Reshaping a minibinder against an HNH endonuclease

The target, an HNH endonuclease or one domain of it: MPIRPENRDRYPDNWPDISQHIRFDRAAGRCECVGECGRGTHPGRCPNFHDGEAYGTGSKVVLTTAHLNHQPEDCHPENLRAMCQGCHNAYDAAHRRQTRAETRRRAAENAGQLELPAA

The starting design, a 68-residue minibinder: NSHLENVKRYAAFLIKRFSDPEKRKEFERIADKLLEEGAKTDLTGDEAWKLADEIEREFKEALKKLRQ

Modelled complex:
């Protein structure tokens, strides 16, 4: 997945080398998701291979590298997981929902306002 | 969805990662032998995964020899 410009400084300069190593050396081109994505499309580990056909849909698999704790700075191998694009997108989407809820809660606390029940 | 066909595609992916033609041909022979043995039965998903694991293991051994 492409790095968003606002997050670029959070990635190490050698991120492309790290990602290639994780995807193609450690994972040998195989998706490493064992259910972290929450998609429910595989009963255990994901069967997808890079350049293969995705189980169920037949779409071409493109392997990516995910940060399990969603912190680009943490490139310890145990925090990195080779994931097909579907698993990676779903894993990040769950985190984005959680982050938006936290931001909303902090904004309410900072405003110091009491909200009346819905009209 | 053919489990054996997916493992064949995976082996082909690994074969392409060798830049040395002699190493590529040697790994290709190993992978073809493993795939031929696997083709003797109608593979289950677990059996195909185990076959891919064997092919991966041979790939990593071949890479290790390049570092010597």
């Amino acid at each position: 997945m492409p790095i968003r410009p606002e997050n670029r400084d959070r990635y190490p300069d050698n991120w492309p080398d790290i990602s290639q190593h994780i995807r193609f050396d450690r994972a040998a081109g195989r998706c490493e998701c064992v259910g972290e994505c929450g998609r429910g499309t595989h009963p255990g580990r994901c069967p997808n291979f890079h350049d293969g056909e995705a189980y169920g849909t037949g779409s071409k698999v493109v392997l990516t590298t995910a940060h399990l704790n969603h912190q680009p700075e943490d490139c310890h191998p145990e925090n990195l997981r080779a994931m097909c694009q579907g698993c990676h997108n779903a894993y990040d989407a769950a985190h984005r929902r959680q982050t938006r809820a936290e931001t909303r809660r902090r904004a309410a606390e900072n405003a110091g306002q009491l909200e009346l029940p819905a009209a | 969805n053919s489990h054996l066909e997916n493992v064949k595609r995976y082996a082909a992916f690994l074969i392409k990662r060798f830049s040395d033609p002699e190493k590529r041909k040697e790994f290709e022979r190993i992978a073809d032998k493993l795939l031929e043995e696997g083709a003797k039965t109608d593979l289950t998903g677990d059996e195909a995964w185990k076959l891919a694991d064997e092919i991966e293991r041979e790939f990593k051994e071949a890479l290790k020899k390049l570092r010597q």

The site on the target takes in helical F24, D25 and R26, a strand running through D51, G52 and E53, and loop residues A28, G29, R30, R45, P47, N48, F49, H50 and Y55. It mixes hydrophobic surface with charges of both signs.

All structures and binding outcomes here are computed, not measured. Each trial makes replacements in the running best and is compared with it. That role first falls to the starting design, which has no dependable predicted placement on the target.

Trial 1 pairs L14K in the binder's first helix with A52N in its third. Once these are adopted, the binder is predicted to bind more loosely. Both turn a nonpolar side chain polar, which could cost packing, but neither design docks convincingly enough to show that.

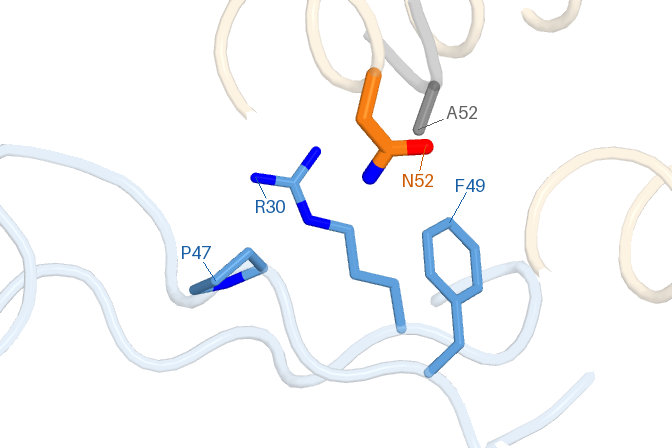
A52N beside target R30, P47 and F49, with the old side chain in gray, the new one in orange and target residues in blue. The close-ups each come from a single predicted structure, whose polar contacts are dashed; the text follows the consensus of the predictions, so the two can differ.

Trial 2 tries L14E and D53E. My read of the prediction is a probable loss in affinity. Binder position 14 becomes acidic, and the acid at 53 grows by one carbon. Position 14 has now carried either charge without benefit, though always alongside another replacement, and there are no reliable contacts to explain why.

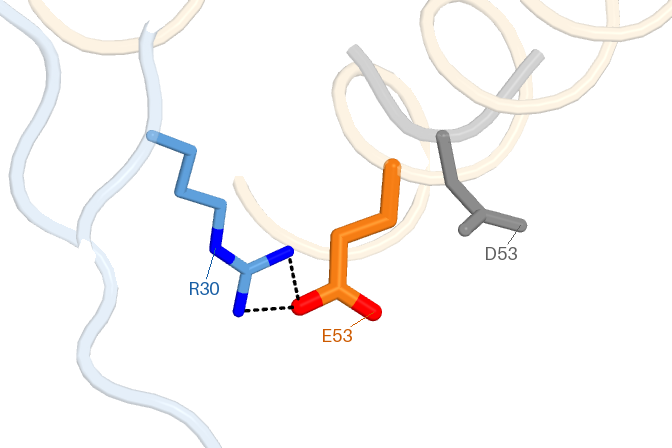
Binder replacement D53E near target R30.

Trial 3 combines A52S and E56R, both in the third helix. Incorporating them is expected to reduce affinity. One adds a hydroxyl to a small nonpolar residue and the other reverses a charge. The binder's position remains uncertain, so the cause does too.

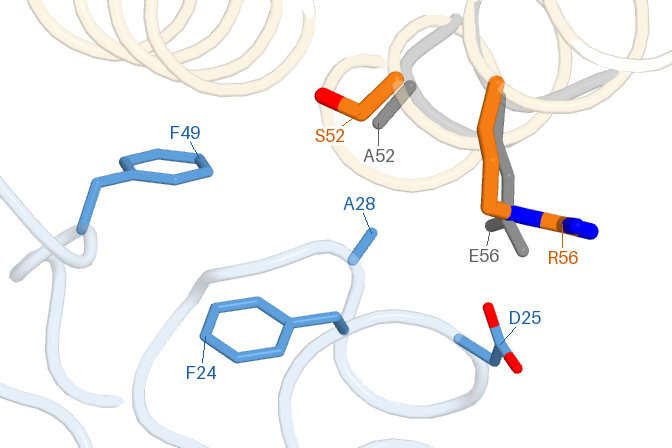
E56R and A52S with target F24, D25, A28 and F49.

Trial 4 makes Y10I and E56K. With these, the binder is expected to bind less tightly. Isoleucine removes the aromatic ring and hydroxyl from position 10 in the first helix, while lysine again makes 56 positive. Neither can be tied to a trustworthy contact.

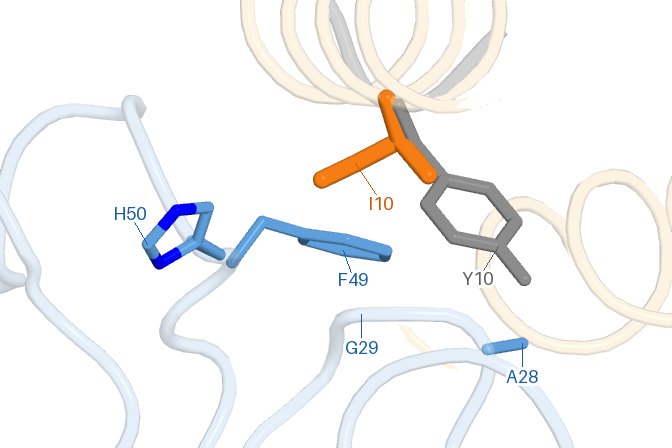
Y10I among target A28, G29, F49 and H50.

Trial 5 brings W49S together with E56R. Binding-wise, the variant is predicted to be impaired. Serine strips a large ring system from the third helix. Every pair with a positive residue at binder position 56 has fared worse, but that change is never tested alone and no clear pose emerges.

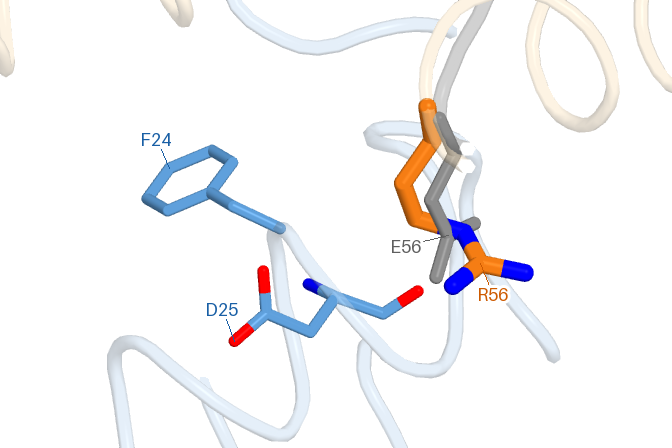
E56R near target F24 and D25.

Trial 6 tests N1L and R9H. Once they are in place, the binder is predicted to bind about as before. The chain's first residue becomes hydrophobic, and a long positive side chain in the first helix becomes a shorter, mostly neutral ring. Docking stays unresolved, and the pair is not kept.

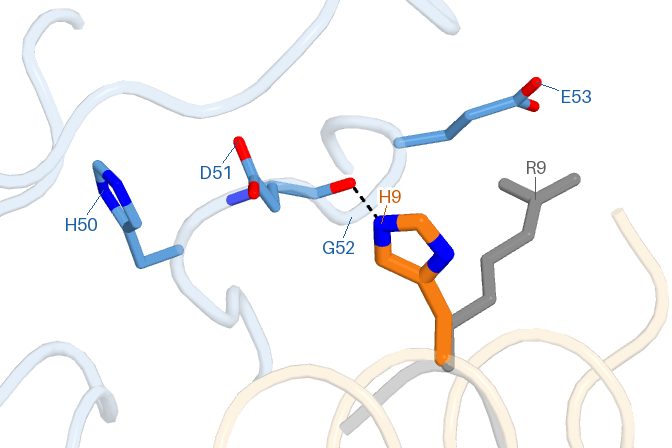
R9H alongside target H50, D51, G52 and E53.

Trial 7 joins N1D to D53E. Here I read the prediction as a likely loss in affinity. The binder gains a negative charge at its tip and again has a longer acid at 53, with no credible interface to account for the result.

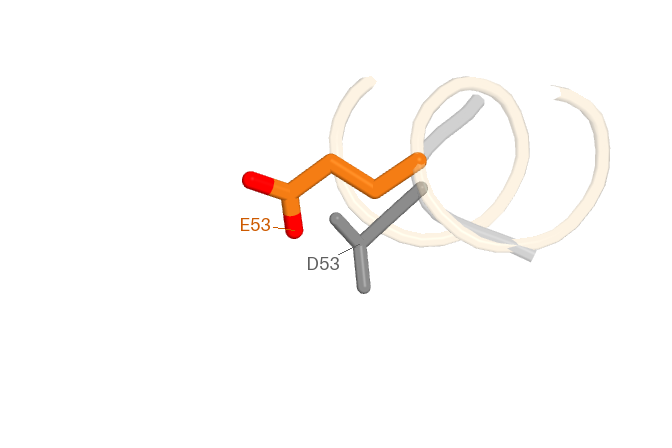
Binder replacement D53E, with no target residue close enough to draw.

Trial 8 changes neighbors in the first helix, R9T and Y10H. Incorporating both is predicted to lower affinity. The side chains shrink, and position 9 loses its charge. Without a settled pose, I cannot say which matters.

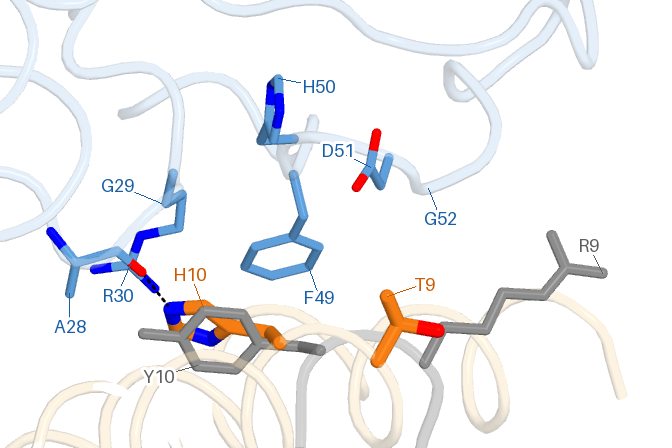
Y10H and R9T with target A28 to R30 and F49 to G52.

Trial 9 uses F13M and D53S. With this pair, binding is expected to be less tight. A flexible chain replaces an aromatic ring in the first helix, and the third helix gives up an acid. Contacts again offer no explanation, and the starting design remains the running best.

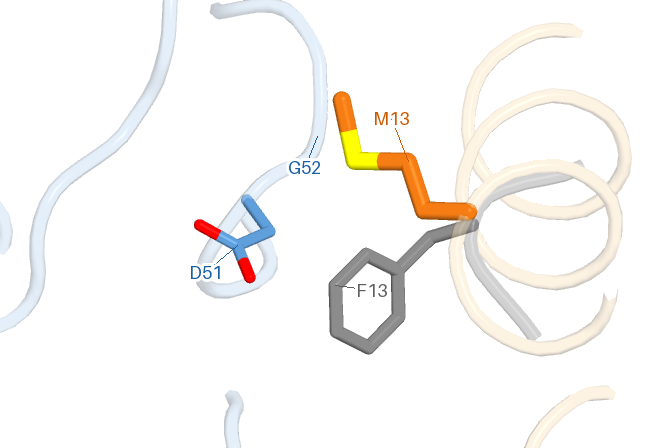
F13M near target D51 and G52.

Trial 10 makes S2K and N6D, early in the first helix. Binding-wise, the prediction is improved, and the pair is carried forward. The binder now takes a well-defined position, with its K2 forming a salt bridge to target E53 and its D6 resting against target F49.

D6 also lies close to target E53, an unfavorable meeting of like charges that the lysine may help offset. The salt bridge is a plausible source of the gain, but the replacements arrive together and cannot be credited separately.

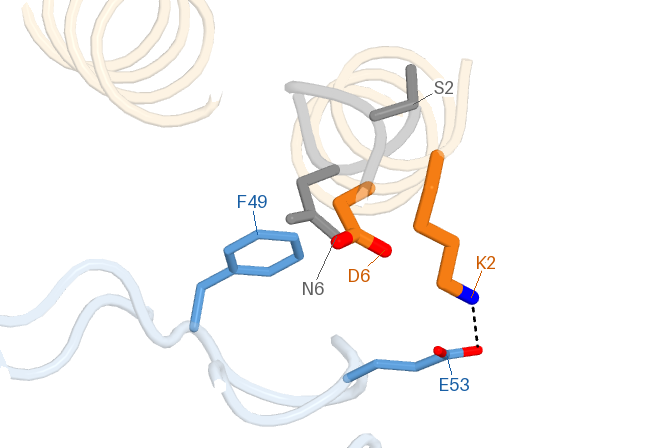
N6D and S2K beside target F49 and E53.

Trial 11 introduces Y10S and F13Y. Once these are adopted, the binder is predicted to bind more tightly, making this the running best. Though much smaller, binder S10 does what the tyrosine did: it hydrogen-bonds to the backbone of target A28 and touches target R30 and F49. At binder position 13, phenylalanine lay against target F24 and H50, whereas tyrosine covers target F24, A28 and G29.

Other contacts shift too. Binder R9 now meets target D51 and hydrogen-bonds to the target's H50 backbone, while binder R17 leaves target F24 and bonds to the target's D25 backbone. Binder E56 and F59 lose touch with target A28. One reading is that a smaller hydroxyl-bearing residue at 10 lets the first helix settle differently while keeping its hydrogen bond.

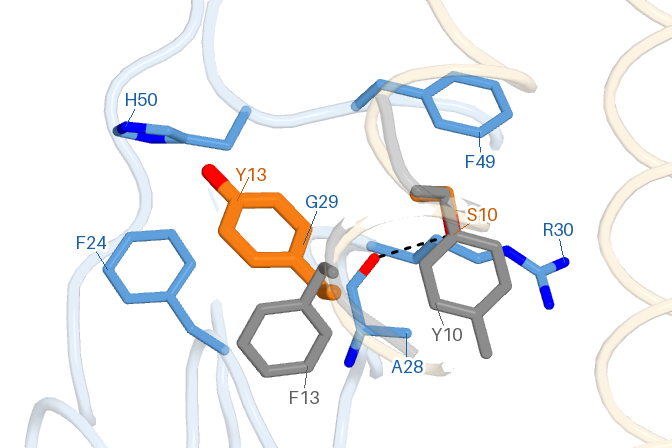
Y10S and F13Y with target F24, A28, G29, R30, F49 and H50.

Trial 12 makes G45Q and W49N in the third helix. My read of the prediction is a probable large loss in affinity, so neither is kept. Binder G45 had no consistent contact, but W49 lay against target R45 and P47, with its backbone hydrogen-bonded to target R30. The variant no longer docks reliably. Losing the broad tryptophan surface while adding bulk a turn away might unsettle this helix, though the trial cannot separate those effects.

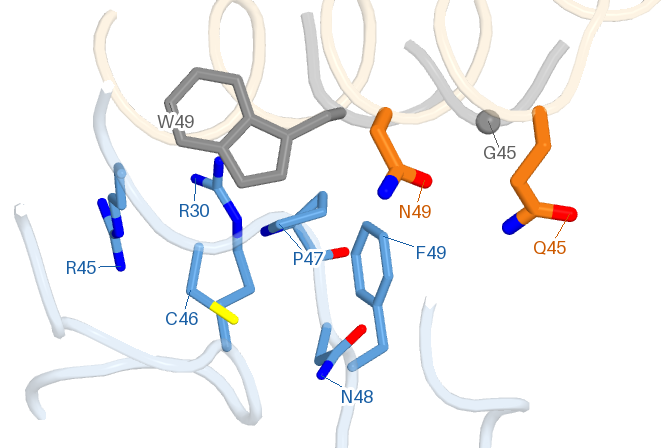
W49N and G45Q with target R30 and the stretch from R45 to F49.

Trial 13 pairs D6Y with L14M. Incorporating them is predicted to reduce affinity sharply. In the running best, binder D6 sits against target F49 and binder L14 against target A28; in the variant, the pose becomes uncertain. Tyrosine may be too bulky for its spot, or methionine may fit less snugly than leucine. Placing a ring near a target aromatic is no guarantee of good packing.

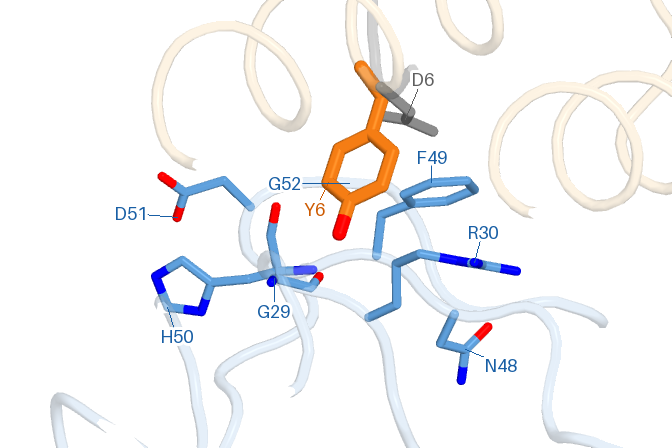
D6Y near target G29, R30 and N48 to G52.

Trial 14 combines K2P and W49N. With these, the binder is expected to bind more tightly, and both join the running best. Proline gives up the salt bridge to target E53 and makes no lasting contact, although it is generally well tolerated at the start of a helix.

Binder N49 keeps the backbone hydrogen bond to target R30 and the contact with target P47. In place of tryptophan's packing on target R45, its amide hydrogen-bonds to that residue's backbone and to target R30. A small polar group appears to suit this loop, so tryptophan's removal alone is a poor explanation for trial 12.

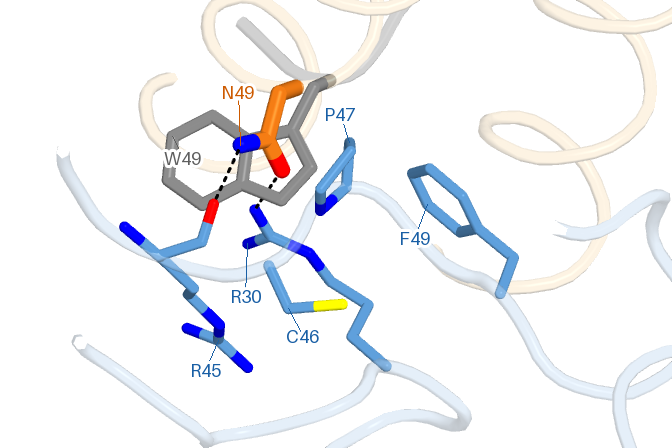
W49N beside target R30, R45, C46, P47 and F49.

Trial 15 adds G45Q and A52V. Binding-wise, the variant is predicted to be improved, and it becomes the running best. Where glycine only grazed target P47, binder Q45 lies against it and hydrogen-bonds to target N48 and the backbones of target P47 and E53. Binder V52 meets target R30 and F49 as alanine did, presumably filling the space more fully.

Nearby, binder A48 picks up target F49, and binder N49 trades its bond to the target's R45 backbone for one to the P47 backbone. Binder R17 bonds to the target's R26 backbone, while binder R9 loses its bond to target H50 and binder S10 its contact with target R30. This design differs from the trial 12 variant only by K2P and A52V, so the value of Q45 and N49 seems to depend on the rest of the binder.

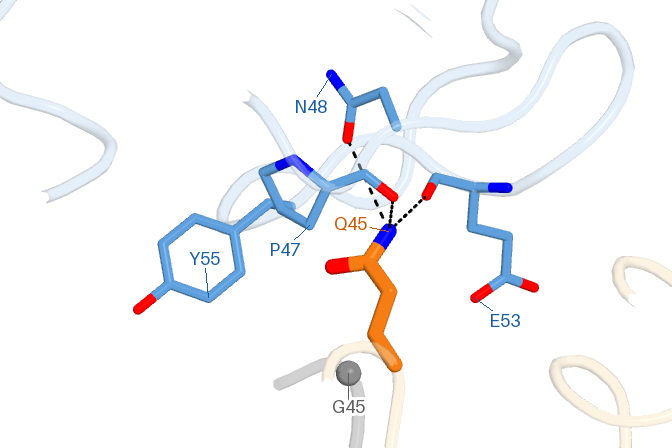
G45Q with target P47, N48, E53 and Y55.

Trial 16 tests P2K and R17Q. Once they are adopted, the binder is predicted to bind more loosely, so the running best stands. Binder K2 restores the salt bridge to target E53, and binder E56 gains one with target R30. Binder Q17 still touches target D25, but lacks arginine's salt bridge to it and the hydrogen bond to the target's R26 backbone. Those losses may outweigh the new charge pairs, though losing the proline could also contribute.

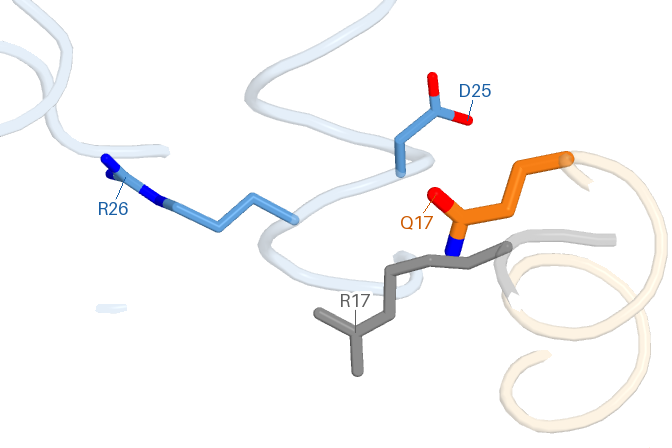
R17Q beside target D25 and R26.

Trial 17 makes S10A and V52S. I read the prediction as a likely steep loss in affinity. Alanine lacks the hydroxyl with which binder S10 can bond to the target's A28 backbone, and serine puts a small polar group where binder V52 packed against target R30 and F49. The variant has no dependable pose, and either replacement could be responsible.

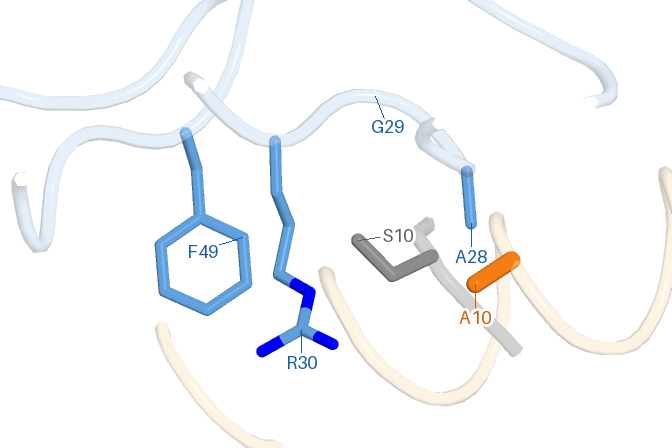
S10A with target A28, G29, R30 and F49.

Trial 18 pairs S10A with V52T. Incorporating these is also predicted to cut affinity steeply, and the pose is again lost. Threonine has nearly valine's shape, so restoring bulk at binder position 52 is not enough. The missing hydroxyl at 10 is a natural suspect, but both this trial and the previous one also put a polar group at 52, which may sit badly against target F49.

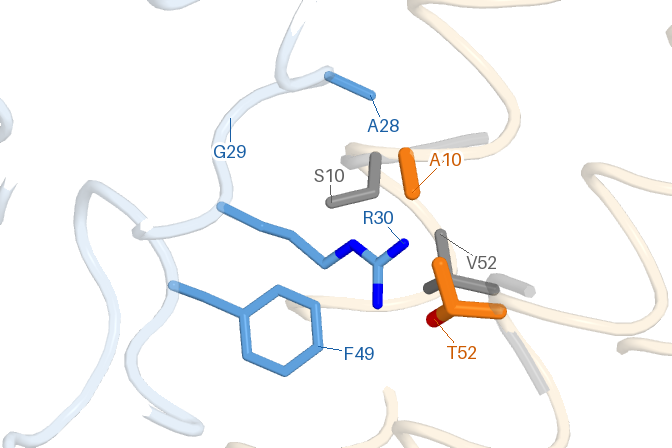
V52T and S10A with target A28, G29, R30 and F49.

The best design overall comes from trial 15. It carries S2P, N6D, Y10S, F13Y, G45Q, W49N and A52V, has a confidently modelled interface, and is predicted to bind far better than the start.

Its sequence: NPHLEDVKRSAAYLIKRFSDPEKRKEFERIADKLLEEGAKTDLTQDEANKLVDEIEREFKEALKKLRQ

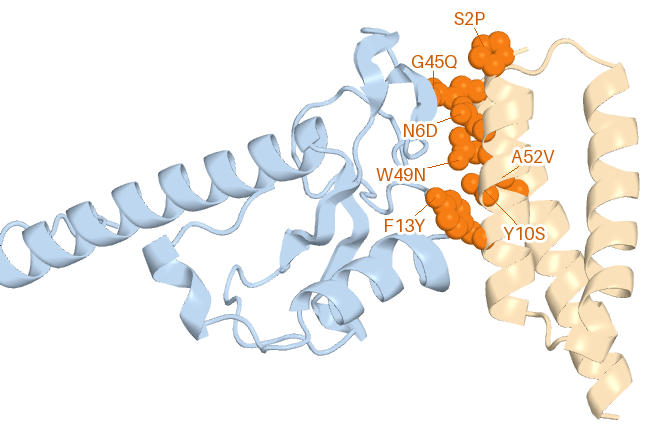
The final complex, with the target in pale blue, the binder in pale orange and side chains that differ from the start as orange spheres.

For this target, the predictions favor close packing around its F49 and A28, with polar side chains reaching the nearby backbone. On the binder's first helix, that means a modest side chain such as D6 against target F49, a hydroxyl at 10 for the target's A28 backbone, an aromatic at 13 over target F24, A28 and G29, and leucine at 14 against target A28. Binder R9 rests on target D51, and R17 supplies the reach and positive charge to engage target D25 and the R26 backbone.

On the third helix, they favor amides at 45 and 49 to hydrogen-bond along the target's P47 loop and to its R30. Small nonpolar residues at binder positions 48 and 52 cover target F49, and binder D53 forms a salt bridge with target R30.

The predictions disfavor pairs that put a polar residue at binder position 52, remove the hydroxyl at 10, neutralize 17, or combine a bulky ring at 6 with methionine at 14. A salt bridge from binder position 2 to target E53 appears dispensable. Since every replacement was tested with a partner, these preferences are best taken as a set.